A binder for this site on the DUF7417 domain-containing protein from unclassified Caudoviricetes faced a mixed chemical problem. Aromatic side chains, which favor burial, lay among acidic and polar groups that need either water or a hydrogen-bonding partner, and both kinds were spread over helices and loops. All structures and binding outcomes here were computed, and none came from an experiment.

Target sequence: MEEYSFTPMTACAIVEQEVMADEFEETAAWQYLIDTGLAWRLQGWYGRTAKRLIDEGYCTYTDRAHEV

Starting nanobody (VHH): QVQLVESGGGLVQAGGSLRLSCAASGSISGVYLMGWYRQAPGKQRDFLAVIVDGLIPQYADSVKGRFTISRDNAKNTAYLQMNSLKVEDTAVYYCAALISDDGTRYYWGQGTQVTVSS

A model of the two together, with the target as the first chain:
């Protein structure tokens, strides 16, 4: 079983289009930023984009009660 | 531990069809994102398709119109229907999934071989 782990740096590079990424990788990177809370602590456009993706159903918001 | 298991690969003549399955199992609260990739020997892994629950799937241009991704959320399973297969579709096909418990990582299956003969 292979797995890939994001870091704040790798996720940000994908969503800022500093590296080439496919649609799966872009969606996964945004979900990482949402799940870690970084989307709300970085520059404002991160939060606006994350909110739009959640509203459109591409990403989900999960509070801490659902992480266990 | 999460496991992804692909099945349905094999040998098929050009113009034929195959349906791949990818079942996610283990300690899973949910699978939000499922996708398919392929890799031919000596080449980079190619993105093929991705599906988010409840949304229209997205495809790479090379397979649009020939391949269809779908999912069965009750079984945490994704499918890839491959029609009008070509010799250049020969590759190991991999499933990928993002699991909801921890968005820090996503998982890959072991792969299933698809061989298209002319």
């Amino acid at each position: 079983m292979e797995e890939y782990s994001f870091t704040p740096m790798t996720a940000c590079a994908i969503v800022e289009q500093e590296v080439m990424a496919d649609e799966f990788e872009e969606t996964a990177a945004w979900q990482y930023l949402i799940d870690t809370g970084l989307a709300w602590r970085l520059q404002g456009w991160y939060g606006r984009t994350a909110k739009r993706l959640i509203d459109e159903g591409y990403c989900t918001y999960t509070d801490r009660a659902h992480e266990v | 531990q999460v496991q992804l298991v692909e099945s349905g690969g094999g040998l098929v003549q050009a113009g034929g069809s195959l349906r791949l399955s990818c079942a996610a199992s283990g300690s899973i609260s949910g699978v939000y994102l499922m996708g398919w990739y392929r890799q031919a020997p000596g080449k980079q892994r190619d993105f093929l398709a991705v599906i988010v629950d409840g949304l229209i799937p997205q495809y790479a241009d090379s397979v649009k119109g020939r391949f269809t991704i779908s999912r069965d959320n009750a079984k945490n399973t994704a499918y890839l229907q491959m029609n009008s297969l070509k010799v250049e579709d020969t590759a190991v096909y991999y499933c990928a999934a993002l699991i909801s418990d921890d968005g820090t990582r996503y998982y890959w299956g072991q792969g299933t071989q698809v061989t298209v003969s002319s």

Numbering is sequential along each chain, with no antibody scheme, and every mutation was in the binder.

The first mutant was Thr104→Leu + Tyr107→Arg, both in CDR3. Thr104 had paired its backbone with target Phe6 and rested against target Tyr32, while Tyr107 had touched target Met1 and Glu3. Following these mutations, the complex was predicted to be less stable, so the starting design remained the parent sequence. No reliable binding geometry emerged, leaving it unclear whether the lost threonine hydroxyl, the lost ring or something else mattered.

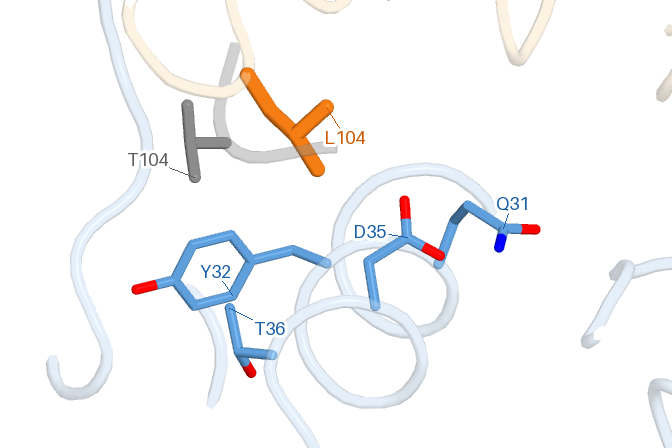
Thr104→Leu is shown with the old side chain gray, the new one orange, and target Gln31, Tyr32, Asp35 and Thr36 blue. Dashes in these pictures mark polar contacts in a single prediction; a bond that most other predictions lack is treated as absent in the text.

Leu33→Asp + Arg105→Lys changed a CDR1 leucine lying against target Phe24, Thr27 and Ala28, and a CDR3 arginine that touched target Ser5 and formed a salt bridge with target Glu3. Predicted binding strength was lower than for the parent sequence. The new contacts could not be assigned, but lysine kept the positive charge, so a carboxylate on a largely nonpolar patch was the likelier culprit.

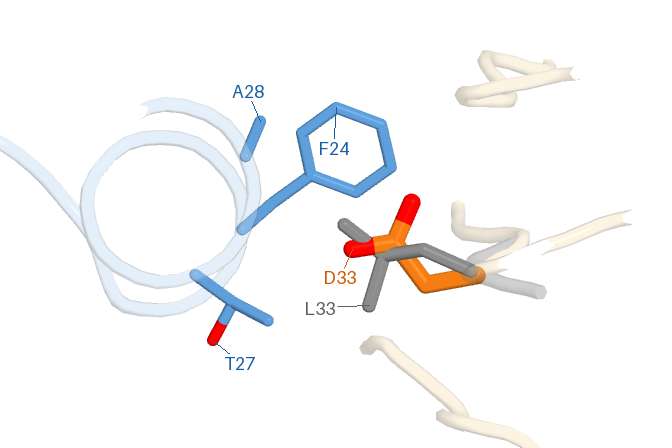
Leu33→Asp is overlaid on the parent pose beside target Phe24, Thr27 and Ala28.

In CDR3, Ala97→Glu + Tyr106→Phe replaced an alanine that grazed target Phe24 and a tyrosine that contacted target Tyr4, Phe6 and Phe24, with a backbone hydrogen bond to that Tyr4. The binder bearing them was expected to stick less well than the parent sequence. Its placement was uncertain, though a larger, charged residue near the target's ring seemed more disruptive than a missing hydroxyl.

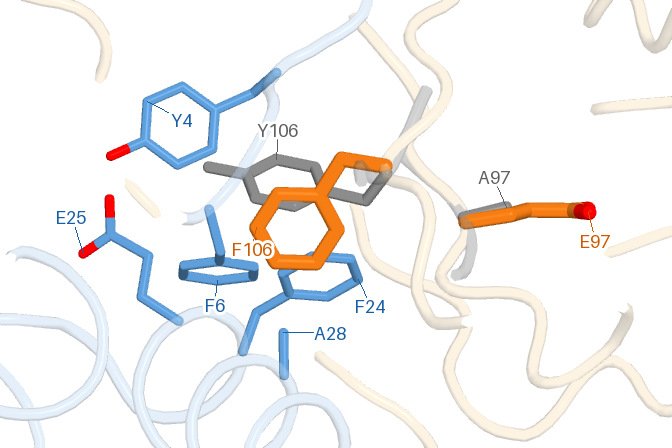
Tyr106→Phe + Ala97→Glu is overlaid on the parent pose near target Tyr4, Phe6 and Phe24.

Val52→Ile + Thr104→Val enlarged the CDR2 residue resting on target Tyr58 and exchanged a hydroxyl for a methyl beside target Tyr32. This variant gave a predicted loss of affinity. There was no dependable model of its contacts, and crowding at binder position 52 or lost polarity at 104 were both plausible.

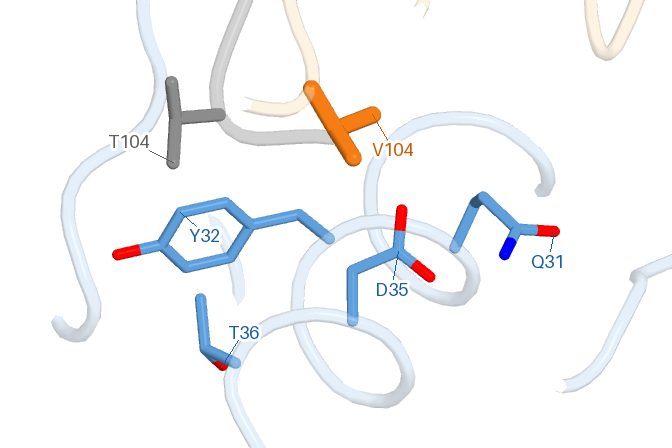
Thr104→Val appears with target Gln31, Tyr32, Asp35 and Thr36.

Leu33→Ile + Arg105→His moved the branch point of the side chain against target Phe24 and replaced the salt-bridge partner of target Glu3. After these mutations, the binder was predicted to bind more loosely, with no well-defined orientation. Mostly neutral histidine would be a poor partner for glutamate, and isoleucine may have fitted the helix less comfortably.

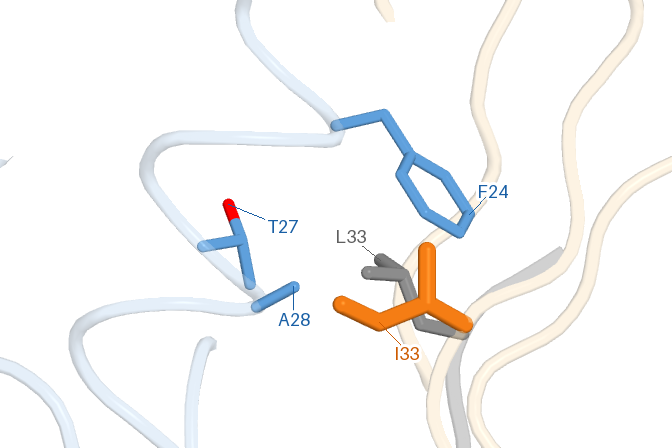
Leu33→Ile is superimposed on the parent pose with target Phe24, Thr27 and Ala28.

Val52→Ile + Thr104→Ile put isoleucine at the positions touching target Tyr58 and target Tyr32. What the pair produced was weaker computed binding, without a trustworthy structure. Because it shared Val52→Ile with the earlier valine mutant, that mutation alone could have explained both results.

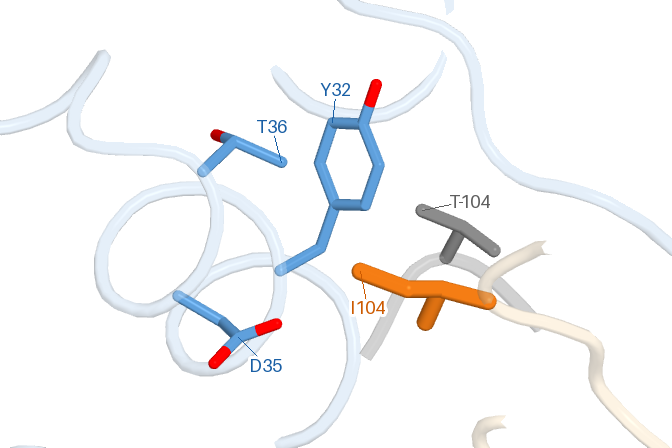
Thr104→Ile is shown beside target Tyr32, Asp35 and Thr36.

Thr104→Tyr was tried alone, at the residue that had bonded to the backbone of target Phe6 and leaned on target Tyr32. Following this mutation, the modelled complex was about equally stable, and the parent sequence was kept. Tyr104 lay against target Phe6, Tyr32 and Asp35 and hydrogen-bonded to that aspartate, but the backbone bond disappeared. Elsewhere, binder Ile56 and Gln58 gained hydrogen bonds to target Gly57 and Thr27, while some packing was lost, including binder Leu98 on target Gln31. Gains and losses apparently cancelled, and the position evidently had room for a large residue bearing a hydroxyl.

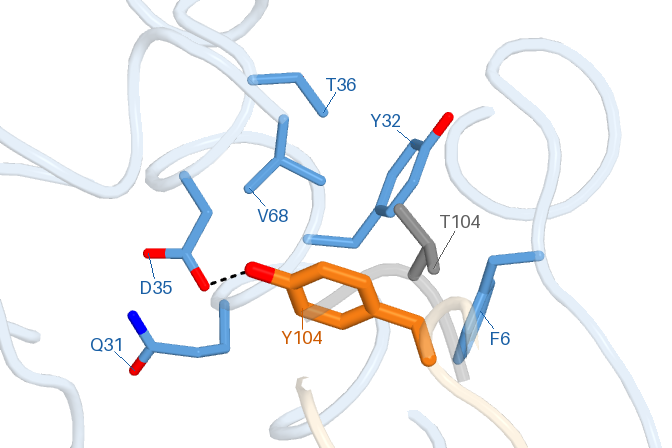
Thr104→Tyr is drawn among target residues including Phe6, Tyr32 and Asp35.

Gly30→Arg + Tyr106→Ala added a side chain at a CDR1 position with no steady contact and removed the CDR3 ring from among target Tyr4, Phe6 and Phe24. Predicted binding strength was higher than for the parent sequence, and both mutations were carried forward. Arg30 only brushed target Thr60 and Thr62, and Ala106 kept the backbone bond to target Tyr4. Binder Leu98 now reached target Phe6, and binder Thr104 and Arg105 hydrogen-bonded to target Asp35 and Ser5, although Thr104 lost its backbone pairing. Added positive charge may have suited this acidic target, or CDR3 may have settled differently, but neither mutation was tested alone.

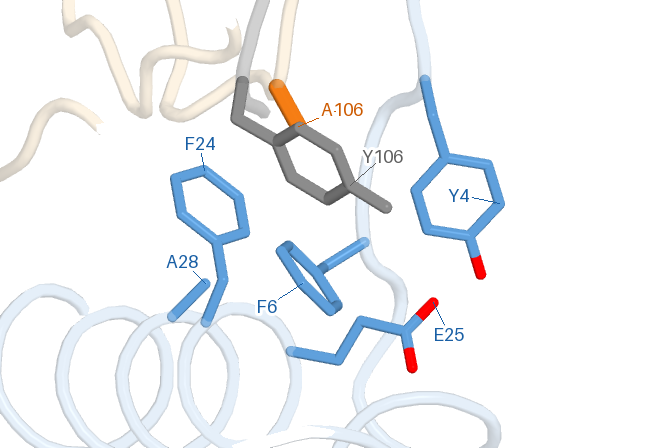
Tyr106→Ala appears with target Tyr4, Phe6, Phe24, Glu25 and Ala28.

On that parent sequence, Val52→Leu + Ala96→Asp altered the contact with target Tyr58 and a CDR3 alanine pressed against target Phe24. The binder bearing them was predicted to stick far worse and could not be placed reliably. Burying an acid against phenylalanine was a likely cost, and leucine may also have been too bulky.

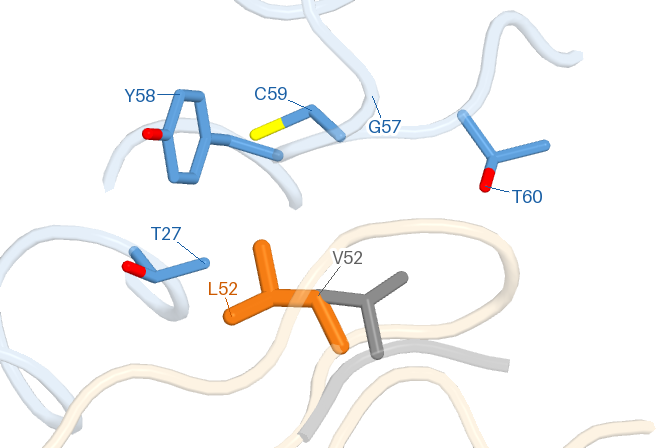
Val52→Leu is overlaid on the parent pose near target Gly57, Tyr58 and Thr60.

Ser100→Gly + Ala106→Leu changed a CDR3 serine without a consistent contact and the alanine whose backbone bonded to target Tyr4. The variant gave a large predicted loss of affinity, with no credible contacts to explain it. Glycine may have loosened the loop, or branched leucine may have fitted poorly where both alanine and a flat ring had been accommodated.

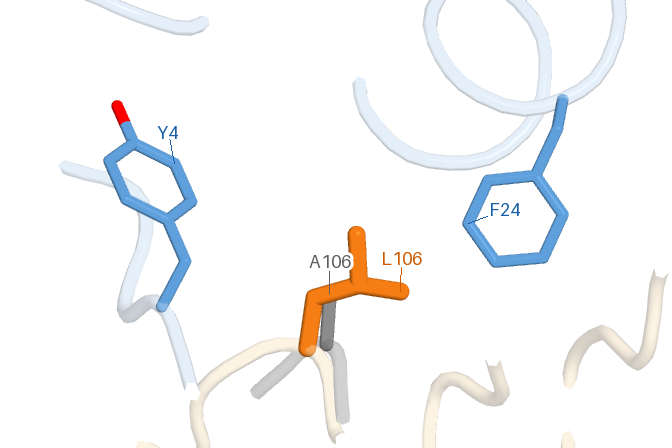
Ala106→Leu is superimposed on the parent pose beside target Tyr4 and Phe24.

Leu98→Asn + Thr104→Val replaced a CDR3 leucine touching target Phe6, Ala28 and Gln31, and the threonine now bonded to target Asp35. After these mutations, the binder was expected to bind much more loosely. The geometry was unresolved, but asparagine offered less nonpolar surface and valine had no hydroxyl, so either could have contributed.

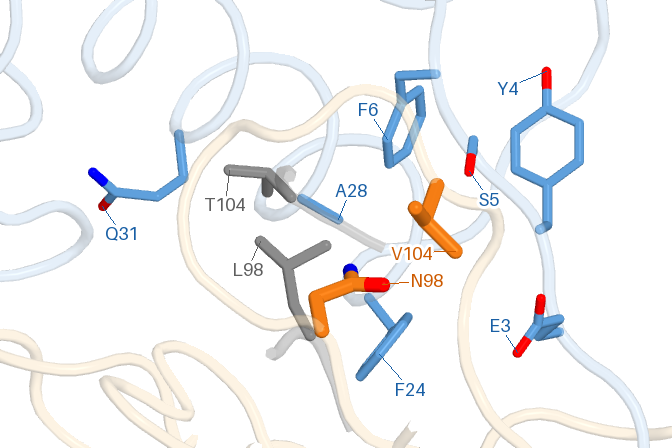
Thr104→Val + Leu98→Asn is overlaid on the parent pose near target Phe6, Ala28 and Gln31.

Val50→Asn + Ala97→Glu involved two neighbors of target Phe24, the CDR2 valine packed against it and the CDR3 alanine at its edge. What they produced was much weaker predicted binding, with no convincing arrangement of the complex. An amide and a carboxylate probably made poor surroundings for that ring, though the glutamate could also have disturbed the nanobody's own fold.

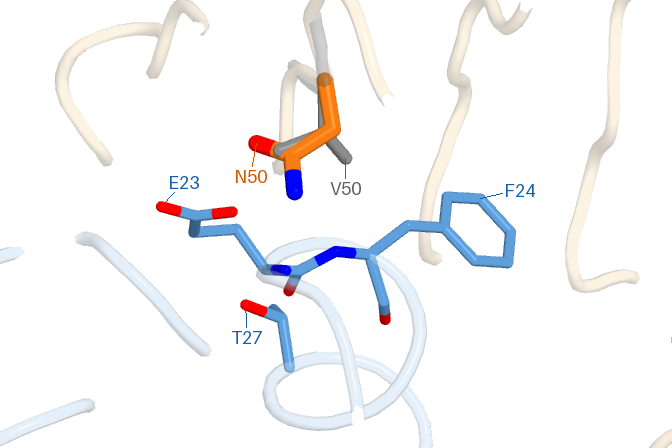
Val50→Asn is laid onto the parent pose with target Glu23, Phe24 and Thr27.

Met34→Ile + Leu98→Lys changed a CDR1 methionine that scarcely reached target Phe24 and the leucine against target Phe6, Ala28 and Gln31. Following these mutations, the complex was computed to be far less stable. Its structure was uncertain, but the result fitted a need for nonpolar packing at binder position 98, without excluding an effect of Ile34.

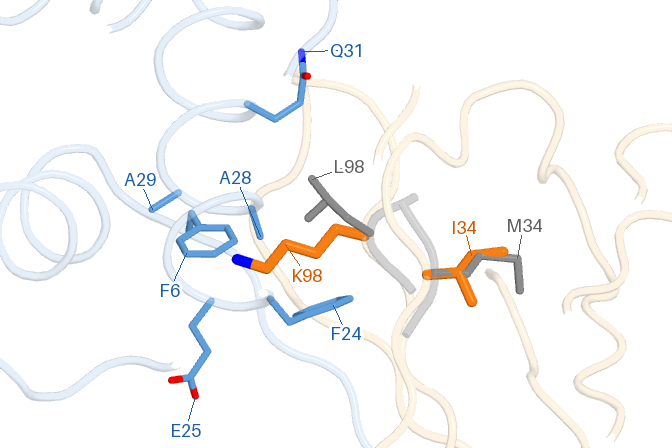
Leu98→Lys + Met34→Ile is overlaid on the parent pose near target Phe6, Phe24, Ala28 and Gln31.

Ser100→Asp + Tyr107→Asn replaced the serine lacking a steady partner and the tyrosine resting on target Glu3. Predicted binding strength was far lower than for the parent sequence. No new contacts could be trusted, although another acid near an acidic target and the loss of the ring were both reasonable suspects.

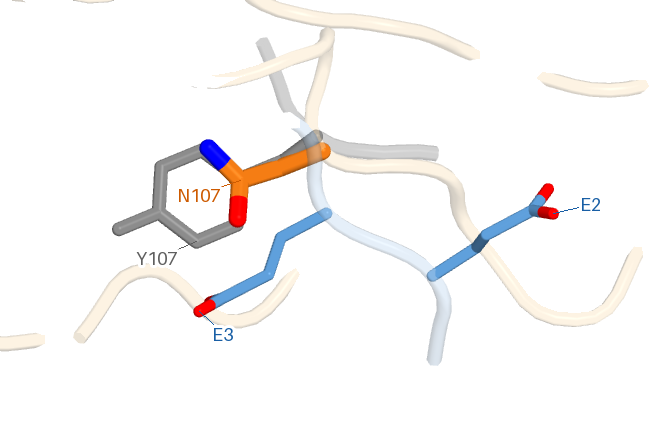
Tyr107→Asn is superimposed on the parent pose beside target Glu2 and Glu3.

Val52→Thr, on its own, exchanged a methyl for a hydroxyl in the CDR2 side chain against target Tyr58. The binder bearing it was predicted to stick far better, and it became the parent sequence. Thr52 kept that packing and added a hydrogen bond to the backbone of target Gly57. Binder Tyr32 also gained contact with target Thr60 and Thr62, and binder Gln58 with target Glu23, while binder Leu98 left target Phe6. Here the gain belonged to one mutation. Threonine probably satisfied an exposed backbone group while preserving valine's shape, which the larger isoleucine and leucine could not do.

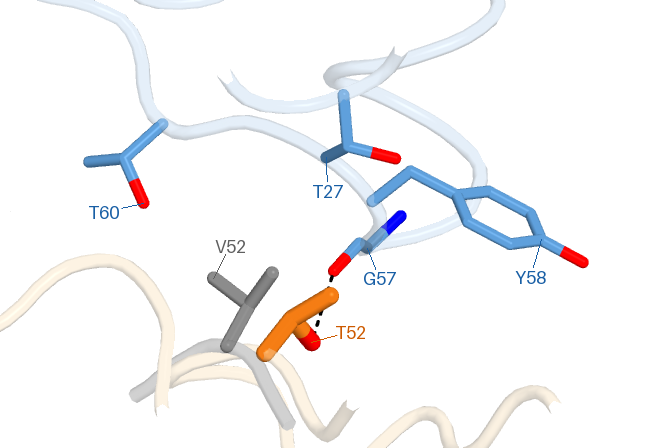
Val52→Thr appears with target Thr27, Gly57, Tyr58 and Thr60.

Gly103→Tyr + Ala106→Tyr placed rings in CDR3 where glycine had skimmed target Arg64 and alanine had paired its backbone with target Tyr4. This variant gave a predicted affinity gain and was kept. Tyr103 lay against target Tyr32, Asp35, Thr36 and Arg64, while the restored Tyr106 contacted target Tyr4, Phe6, Phe24, Glu25 and Ala28, without the backbone bond. Binder Arg30 settled on target Thr60 and binder Tyr32 hydrogen-bonded to target Thr62 and Arg64, although binder Thr104 lost its bond to target Asp35. Broader burial probably helped, but the two rings' contributions could not be separated. Tyrosine's return also cautioned against crediting the earlier gain to Ala106.

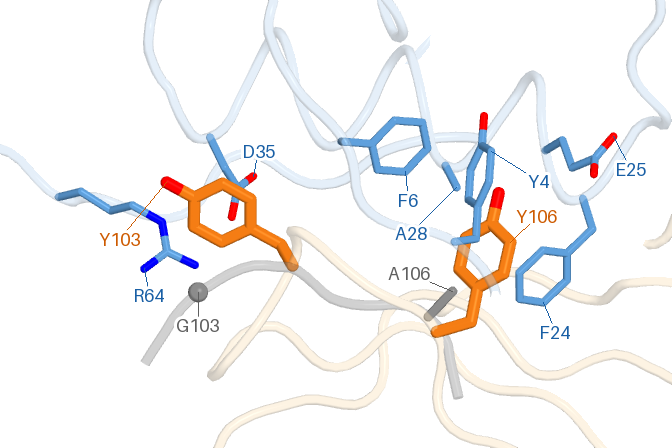
Ala106→Tyr + Gly103→Tyr is shown among target residues including Tyr4, Phe6, Phe24, Asp35 and Arg64.

That mutant was the best overall, differing from the start by Gly30→Arg + Val52→Thr + Gly103→Tyr. Its predicted binding was far better than the starting design's, and its interface was modelled with confidence.

Final sequence: QVQLVESGGGLVQAGGSLRLSCAASGSISRVYLMGWYRQAPGKQRDFLAVITDGLIPQYADSVKGRFTISRDNAKNTAYLQMNSLKVEDTAVYYCAALISDDYTRYYWGQGTQVTVSS

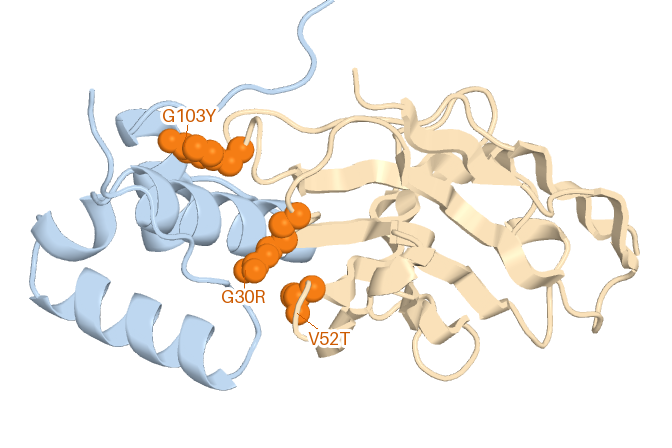
The whole final complex is shown with the target pale blue, the binder pale orange and the side chains that differ from the start as orange spheres.

The predictions favored a nonpolar enclosure for target Phe24, built from binder Leu33, Tyr37, Phe47, Val50, Ala96 and Tyr106, with Leu98 against nearby target Ala28 and Gln31. Around it they favored side chains able to both pack and hydrogen-bond, most clearly a small threonine at binder position 52 beside target Gly57 and Tyr58. Binder Tyr37 likewise bonded to target Asp22, and binder Tyr32 to target Asp35, Thr62 and Arg64. Binder Arg30 and Tyr103 extended the rim, though each arrived with another mutation, and position 104 accepted threonine or tyrosine.

The predictions disfavored charges or amides at binder positions 33, 50 and 96 to 98, larger aliphatic residues at 52, and purely aliphatic ones at 104. Mutants replacing binder Ser100, Arg105 or Tyr107 also fared worse. All of these warnings came from paired mutations, so they were less certain than the predicted preference for threonine at 52.